# Mutating a minibinder against an AsnC family transcriptional regulator

The binder covers an exposed β-strand edge on an AsnC family transcriptional regulator, together with the flanking loops and one face of a neighbouring helix.

Target sequence: MLDDTDRRILRQFQAAPDLPGAELAERAGVTASTLARRLAAMREKGVLRGTRGVIHWPALGYELEVSLRVTLDKTAPRAFDEFIDAARKVPEVIEIQTFLGSIDVRLAVIARDLAHYQQLYRGQILPLPHISDIEALMHVALVRSDETVPL

Starting binder, 93 residues: GRKRRFSIVIEISGVDEGIKDKTKEVLNFAYNLFLDLIPEKDKKKKKKLKKQYDKAMKKVDKIEPEDLFENDVENKNNTFTLRALTIELEKKQ

The two are predicted to dock like this:
């Protein structure tokens, strides 16, 4: 279980993971050695899984993002596994979420433009196994998601 | 059967002064995407899709900006959702 010191450290780390350790320690109200020990322990326990770069996709020429809400034919016993394994092989699928309800899987799909999306949809999405229903949610204006964890 | 259902939902954020034009562009794209998936010979499905498209376009024309952007407790959302197009296709072998 995380204590209050661990939570203070994680708040600063999540907000500015690139700061030097001494500066992170100062902001968290701990010594540099305490910071290093606590972070190492959290990494060993799997609490801190790592750091990732977050890329603004439009700057790379990806001007379209579509949310696909997929319902699978669950009469096949491995429908989820087979669908997810196939979807993971599509590079333009940047996020896969699973659900227990009327929607089984949500895919986040990026494309350069409408022509690329049409090619992708027809050639890579429609052939995915076990699809019963796809609902494409297309946004006219995007709202960015916040990936921070409440601490 | 062997049918799969495909639908397009358009979510519209109502602060952009060009919002209707952008929405019509997306709707037209979605129409052409679905039209391309319908077999050439299936004129009934193509006609049905066209009727859905025309109906959706009329709904977009009727969106009033002030209806989306009034600031009170009940209208904090500036999002409009349109279930625009739905088709059913046979699975290909």
């Amino acid at each position: 279980m995380l204590d209050d010191t661990d939570r203070r450290i994680l708040r600063q780390f999540q907000a500015a993971p690139d700061l030097p350790g001494a500066e992170l320690a100062e902001r968290a109200g701990v010594t540099a050695s305490t910071l290093a020990r606590r972070l190492a322990a959290m990494r060993e326990k799997g609490v801190l899984r790592g750091t990732r770069g977050v890329i603004h996709w439009p700057a790379l020429g990806y001007e379209l993002e579509v949310s696909l809400r997929v319902t699978l034919d669950k009469t096949a016993p491995r429908a989820f596994d087979e669908f997810i394994d196939a979807a993971r092989k599509v590079p333009e699928v940047i996020e896969i979420q699973t659900f227990l309800g009327s929607i089984d899987v949500r895919l986040a799909v990026i494309a350069r433009d409408l022509a690329h999306y049409q090619q992708l949809y027809r050639g890579q999405i429609l052939p995915l196994p076990h699809i019963s229903d796809i609902e494409a949610l297309m946004h006219v204006a995007l709202v960015r998601s916040d990936e921070t964890v409440p601490l | 059967g062997r049918k799969r259902r495909f639908s397009i939902v358009i979510e519209i954020s109502g602060v952009d002064e060009g919002i209707k034009d952008k929405t019509k562009e997306v709707l037209n794209f979605a129409y052409n995407l679905f039209l391309d998936l319908i077999p050439e010979k299936d004129k009934k499905k193509k006609k049905k899709l066209k009727k859905q498209y025309d109906k959706a376009m009329k709904k977009v024309d009727k969106i009033e900006p002030e209806d989306l952007f009034e600031n009170d407790v009940e209208n904090k959302n500036n999002t409009f959702t349109l279930r625009a197009l739905t088709i059913e296709l046979e699975k290909k072998q």

The binder's first strand pairs with the target backbone from S132 to V140. Its first helix lies across the target's V140 and M138 and continues along the target helix from L114 to R122. All structures and binding changes described here are computed predictions, not measurements. Each step mutates the current lead, the best design up to that point.

## 1. F6W

F6W versus the starting design: the predicted advantage goes to the starting design. F6, on the binder's first strand, rests against the target's hydrophobic L126 and I134. With tryptophan there, the binder cannot be placed reliably, so its new contacts are unknown. The larger ring may not fit this site. The mutation is dropped.

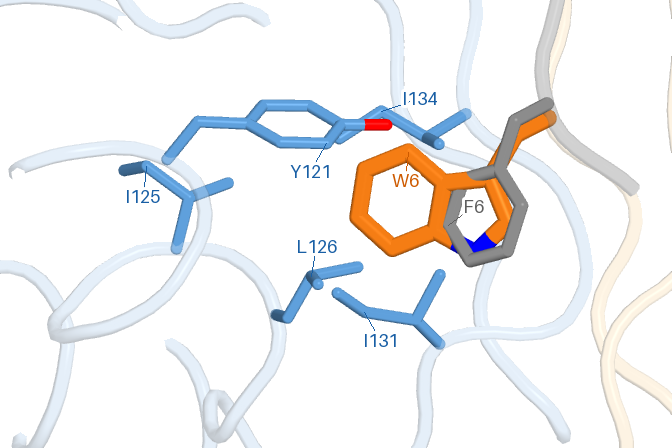
F6W beside target Y121, L126 and I134, with the old side chain in gray, the new one in orange and target residues in blue. Here and below, any dashes link polar atoms that lie close in one sampled model; the text follows the consensus of the predictions, so the two can differ.

## 2. R4M and V9I

As for R4M with V9I, both on the first strand, the binder ends up with worse predicted binding. M4 still lies against target I131 but lacks arginine's hydrogen bond to the backbone of target L126. I9 keeps valine's contacts with target E135 and L137, as well as its backbone pairing. Binder R2 gains a salt bridge to target D73. The lost hydrogen bond is a plausible cause, although neither mutation is tested alone. Both are discarded.

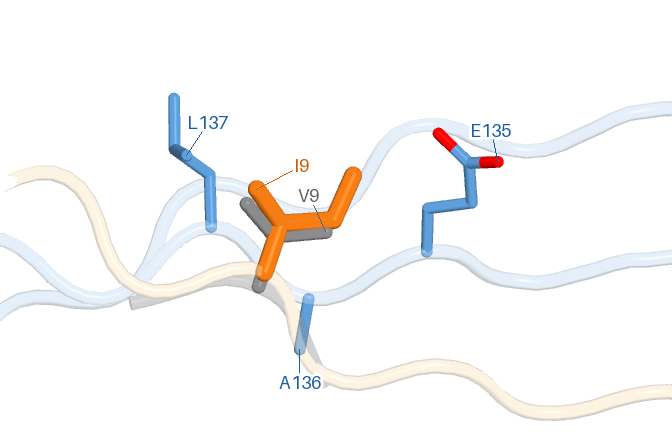
V9I beside target E135, A136 and L137.

## 3. E11L and I19M

Bearing E11L and I19M, the binder is predicted to bind more strongly. On the first strand, L11 gives up glutamate's hydrogen bond to target H139 but still leans on that residue and pairs with the backbone of target M138 and V140. In the first helix, M19 reaches target A141 in addition to V140, while binder F29 loses contact with target M138.

Nonpolar coverage may suit this end of the target strand better than a charge that is costly to desolvate, but the credit cannot be divided between the mutations. This variant becomes the current lead.

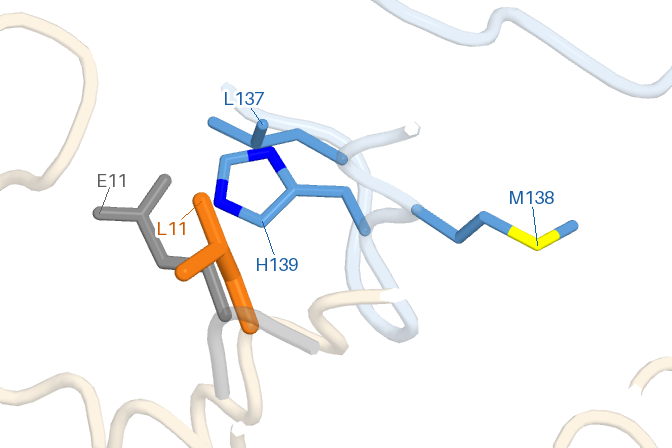
E11L next to target L137, M138 and H139.

## 4. F6L

F6L versus the current lead: a large predicted advantage to the lead. Leucine removes the aromatic ring that meets target L126 and I134, and no dependable model of the complex emerges. Together with F6W, this suggests that hydrophobicity alone is insufficient at this strand position in the present design, and that shape matters. F6 stays.

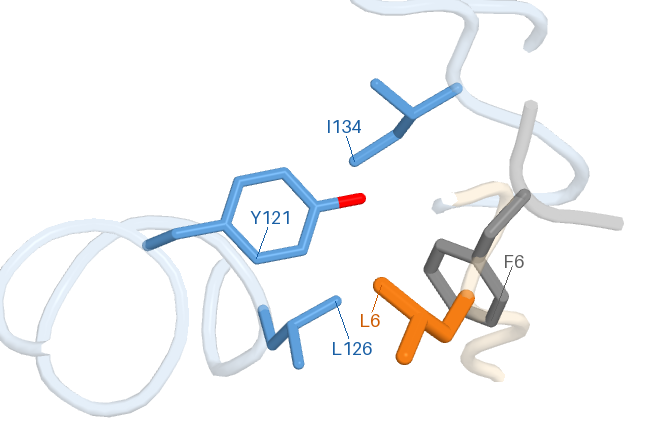
F6L among target Y121, L126 and I134.

## 5. G18E and L33M

With G18E and L33M, the binder ends up with better predicted binding. Both lie in the first helix. L33 contacts target Q118 and Y121 in the lead, and the longer, flexible methionine also reaches Y117. Methionine often sits well against aromatic rings, which could explain the gain. Position 18 has no lasting target contact before or after, though replacing glycine may stabilize the helix. Both mutations are carried forward.

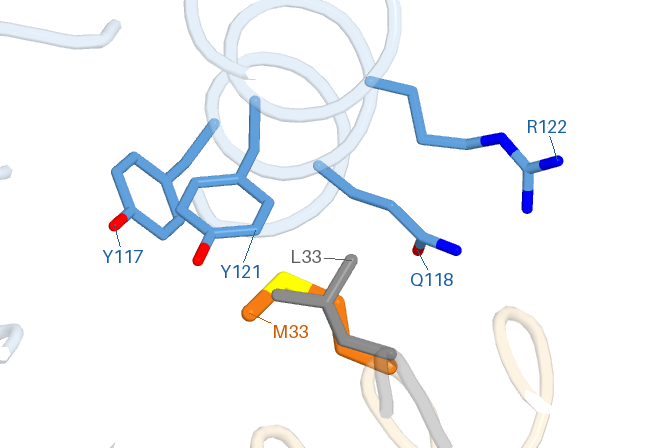
L33M facing target Y117, Q118, Y121 and R122.

## 6. S13F and F34H

Bearing S13F and F34H, the binder is predicted to bind far less strongly. In the lead, loop residue S13 grazes target V140 and L142, and helix residue F34 grazes target Y121. The variant has no trustworthy bound structure. A bulky ring might crowd the loop, or the more polar histidine might disturb the binder's own packing. Neither mutation is kept.

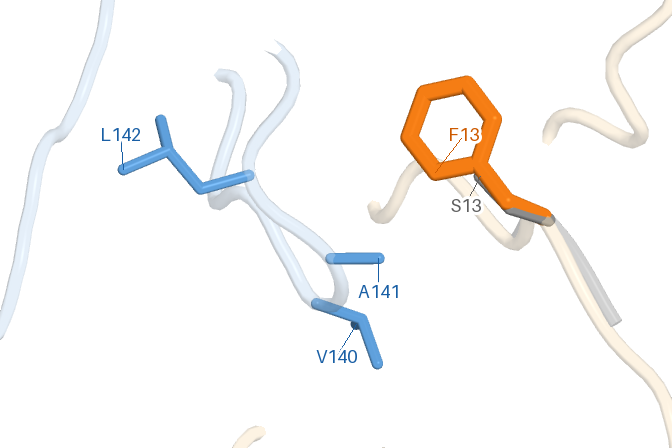
S13F near target V140, A141 and L142.

## 7. S13D

S13D versus the current lead: a tie in predicted binding. Where serine only brushes target V140 and L142, aspartate settles against A141. The binder loop appears to tolerate a small charged residue, but the new contact brings no evident benefit. The lead retains S13.

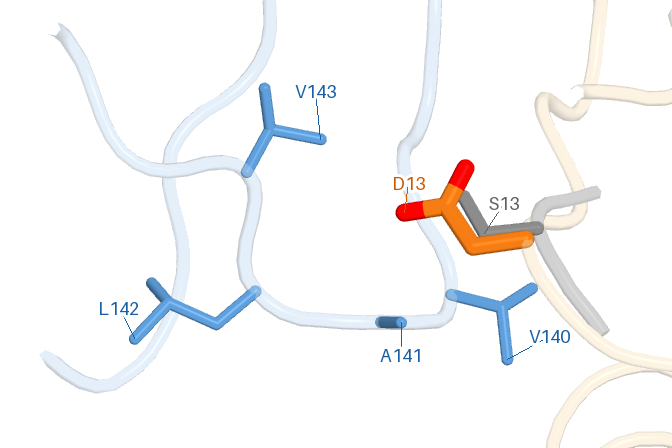
S13D alongside target V140, A141, L142 and V143.

## 8. A30N

As for A30N, the binder comes out with better predicted binding. Alanine at this first-helix position has no stable contact with the target, whereas asparagine extends to target M138. On the binder's strand, I8 gains contact with target A136 and S7 loses contact with target E135.

The gain belongs to this single mutation. It may reflect better filling of the space between the binder helix and the paired strands, since even a polar side chain can supply packing surface. N30 joins the current lead.

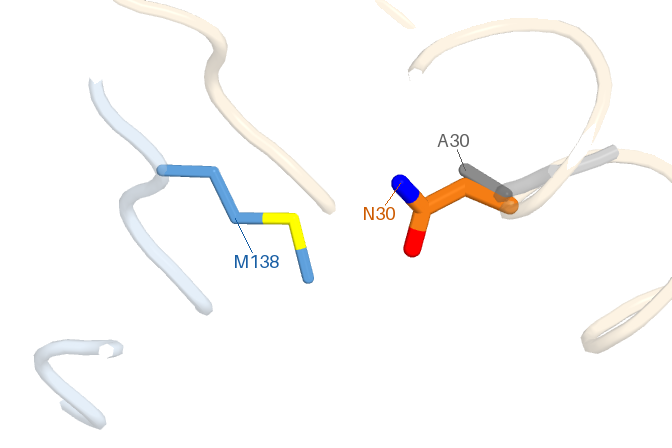
A30N beside target M138.

## 9. F29A

Bearing F29A, the binder is expected to bind with about the same strength. F29, in the first helix, lies against target L114 and Q118. Alanine keeps the L114 contact and forms a backbone hydrogen bond to Q118. Binder E25 and V26 now also meet L114, and S7 regains target E135. In exchange, binder I8 loses target A136 and M138, and N30 loses M138. The gains and losses seem to cancel, and the lead is unchanged.

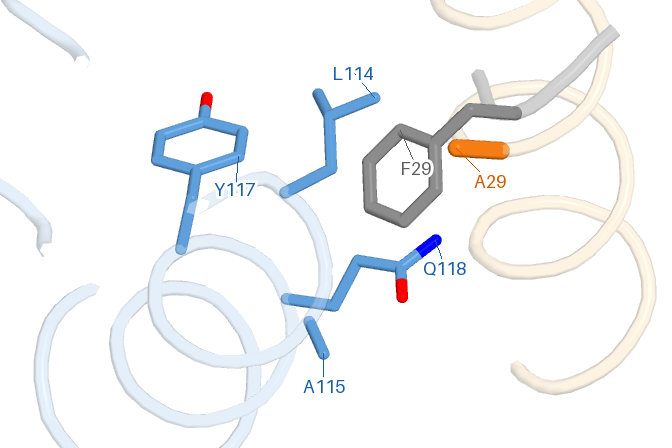
F29A opposite target L114, A115, Y117 and Q118.

## 10. T23A and F69K

T23A with F69K versus the current lead: the predicted advantage goes to the variant. Helix position 23 only skims target V140 as either threonine or alanine, and loop position 69 has no persistent target contact in either form. The contacts therefore do not explain the result. Alanine's preference for helices, or a charged residue in place of a hydrophobic one in the loop, might help the binder's fold. Both mutations are adopted.

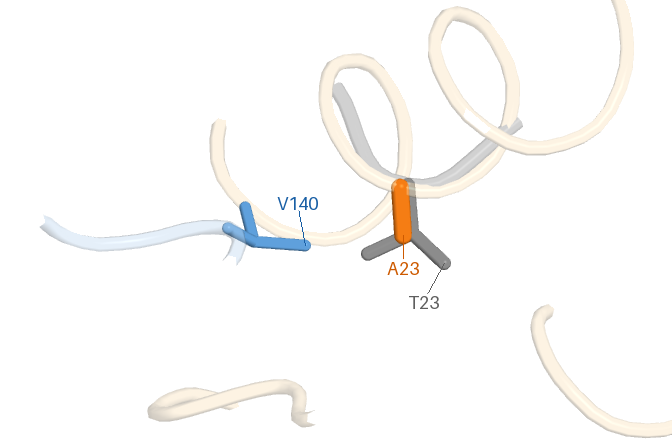
T23A near target V140.

## 11. I10N and K91R

With I10N and K91R, predicted binding ends up far worse. Strand position 10 stays in marginal contact with target M138 and V140. Loop position 91, which lightly touches target I131, also brushes D73 and H130 as arginine. Elsewhere, binder I8 loses target A136, while S7 and F29 gain target E135 and A115, respectively.

These small shifts hardly account for so large a drop. One possibility is that I10 supports the binder's hydrophobic core, where asparagine would fit poorly. The pair is rejected.

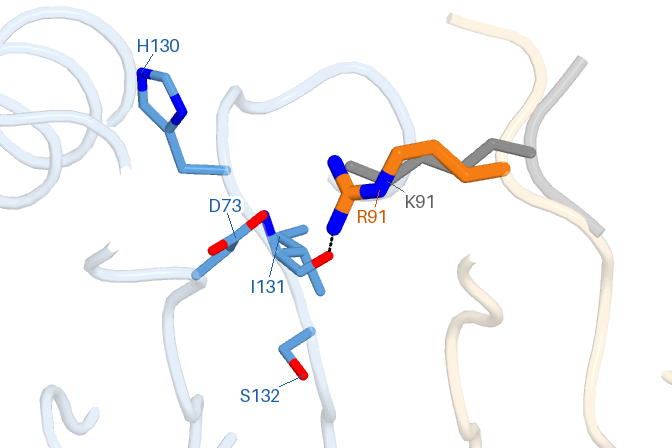
K91R near target D73, H130, I131 and S132.

## 12. F29A and E64K

Carrying F29A and E64K, the binder has essentially unchanged predicted affinity. As in step 9, A29 keeps target L114 and trades the ring's contact with Q118 for a backbone hydrogen bond, while binder E25 and V26 gain L114. Binder F34 also engages target Y121. Once more, binder I8 and N30 lose their side-chain contacts with the target strand, suggesting a similar even exchange. Loop position 64 makes no lasting target contact with either charge. The current lead stands.

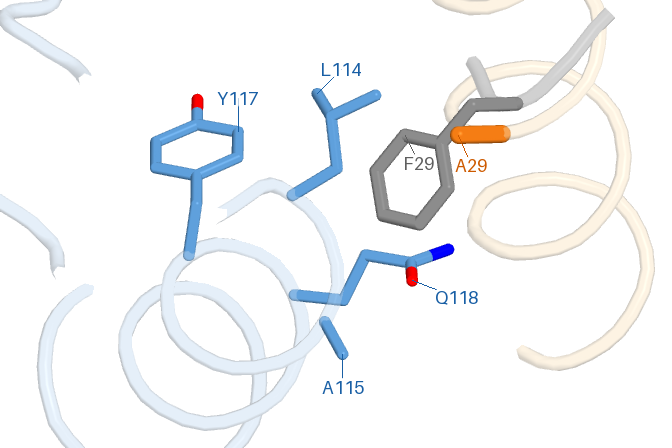
F29A with target L114, A115, Y117 and Q118.

## 13. R4M and K76F

R4M with K76F versus the current lead: predicted binding favors the lead. Methionine again keeps target I131 and forfeits the hydrogen bond to the L126 backbone. In a binder loop, F76 reaches target H139, which lysine does not, and binder D36 gains contact with target R122. R4M has now fared worse with two different partners, which points to the arginine hydrogen bond without isolating it. Neither mutation is retained.

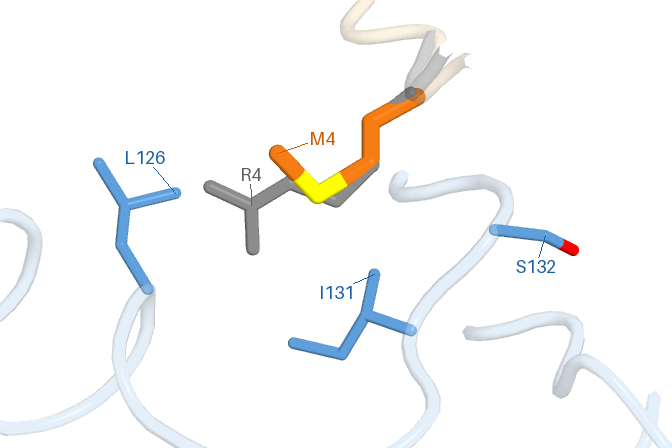
R4M beside target L126, I131 and S132.

## 14. F6L and K76F

As for F6L with K76F, the binder is predicted to bind about as well as before. L6 holds on to target L126 but no longer reaches I134, and F76 again meets target H139. Binder F29 gains target A115, while I8 loses target A136 and M138.

F6L alone is far more damaging in step 4. The new ring against H139 may compensate, but the lead has also acquired other mutations since then, and these could make leucine more tolerable. The lead keeps F6 and K76.

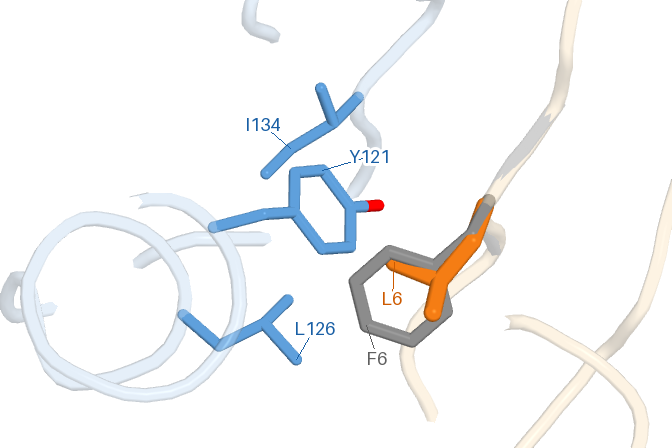
F6L with target Y121, L126 and I134.

## 15. I8V and N78P

Bearing I8V and N78P, the binder shows about the same computed binding strength. On the first strand, I8 contacts target A136 and M138, whereas the shorter valine only grazes A136. Loop position 78 has no sustained target contact as either residue. Binder N30 loses target M138, and N75 gains target H139. The contacts with M138 thus appear replaceable, at least in this combination. The variant is not taken forward.

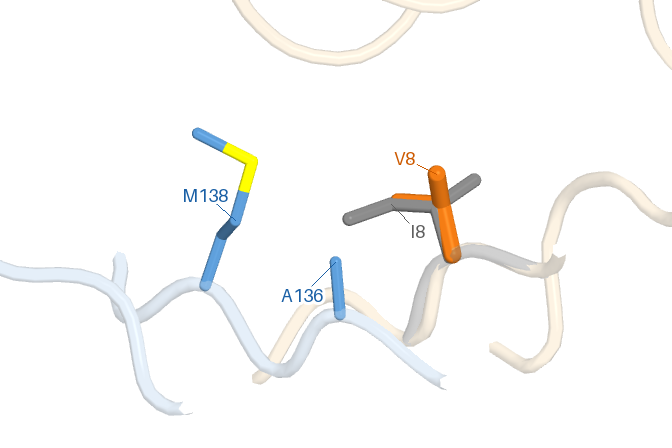
I8V next to target A136 and M138.

## 16. A23I and N75D

A23I with N75D versus the current lead: the predicted advantage lies with the lead. Isoleucine turns a glancing contact between the binder helix and target V140 into a firm one. Loop position 75 has no stable target contact before or after. The contacts do not explain the decline, though a β-branched residue may strain the helix or the new charge may unsettle the loop. Both mutations are dropped.

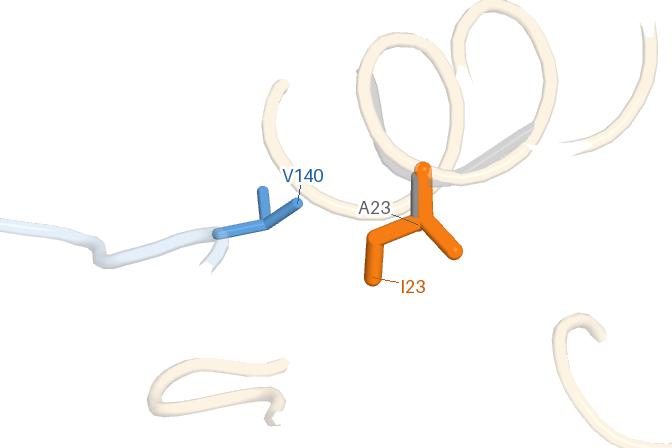
A23I beside target V140.

## 17. F34A and L37I

With F34A and L37I, both in the first helix, the binder ends up with far worse predicted binding. A34 loses the ring's light contact with target Y121. L37 sits against target R122 and L126, but I37 only brushes Y121. Binder M33 also loses target Y117, and I8 loses target A136 and M138.

New contacts form between binder S7 and target E135 and between binder E74 and target S67, and binder S13 hydrogen-bonds to the backbone of target V140. Such widespread changes suggest that removing the ring and moving the side-chain branch together disturb how the helix is seated. The current lead stays.

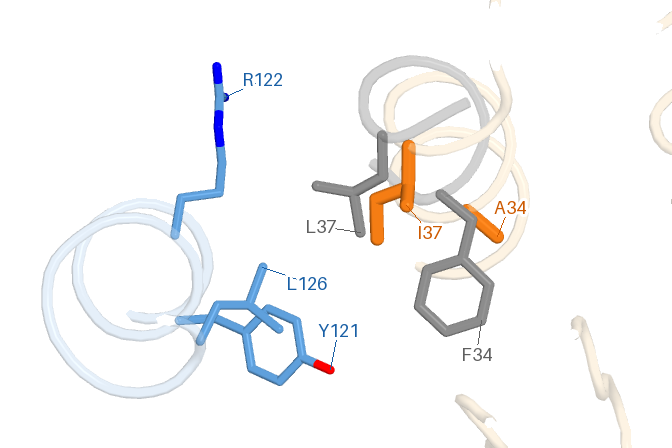
L37I and F34A near target Y121, R122 and L126.

## What this target wants from a binder

The best design is the lead from step 10, carrying E11L, G18E, I19M, T23A, A30N, L33M and F69K. Its predicted binding is far better than that of the starting design, and its interface is modelled with confidence.

Final binder: GRKRRFSIVILISGVDEEMKDKAKEVLNFNYNMFLDLIPEKDKKKKKKLKKQYDKAMKKVDKIEPEDLKENDVENKNNTFTLRALTIELEKKQ

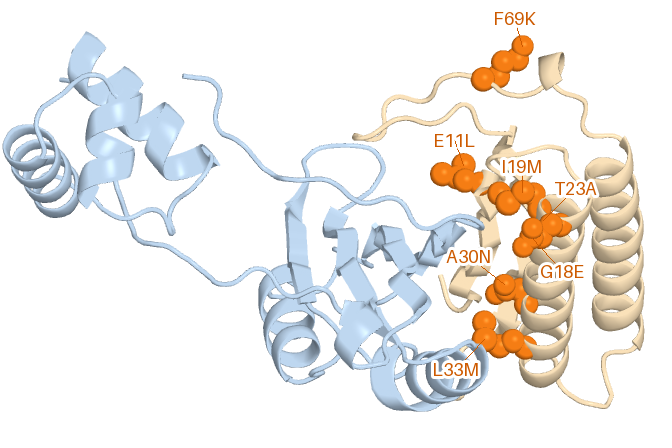
The whole final complex, with the target in pale blue, the binder in pale orange and side chains that differ from the start as orange spheres.

The predictions favor a binder strand whose positions 5, 7, 9 and 11 pair with the target backbone from S132 to V140. They prefer arginine at binder position 4, donating a hydrogen bond to target L126, and phenylalanine at position 6, fitted against target L126 and I134. On the binder's second strand, R83 retains a salt bridge to target E135.

Around this pairing, the favored contacts are mostly nonpolar. Binder L11 covers target L137 and H139, and M19 covers V140. A flexible methionine at binder position 33 spans target Y117, Q118 and Y121, while leucine at 37 meets R122 and L126. Asparagine at binder position 30, reaching target M138, is the only improvement isolated as a single mutation. Binder positions 8 and 29 tolerate smaller side chains in the variants tried.

The predictions argue against replacing binder F6 on its own or removing the R4 hydrogen bond. With less certainty, because the mutations come in pairs, they also disfavor a polar residue at binder position 10, bulk at 13 or 23, loss of phenylalanine at 34 and β-branching at 37. Added contacts alone are an unreliable guide, since several variants gain them with no improvement in predicted binding.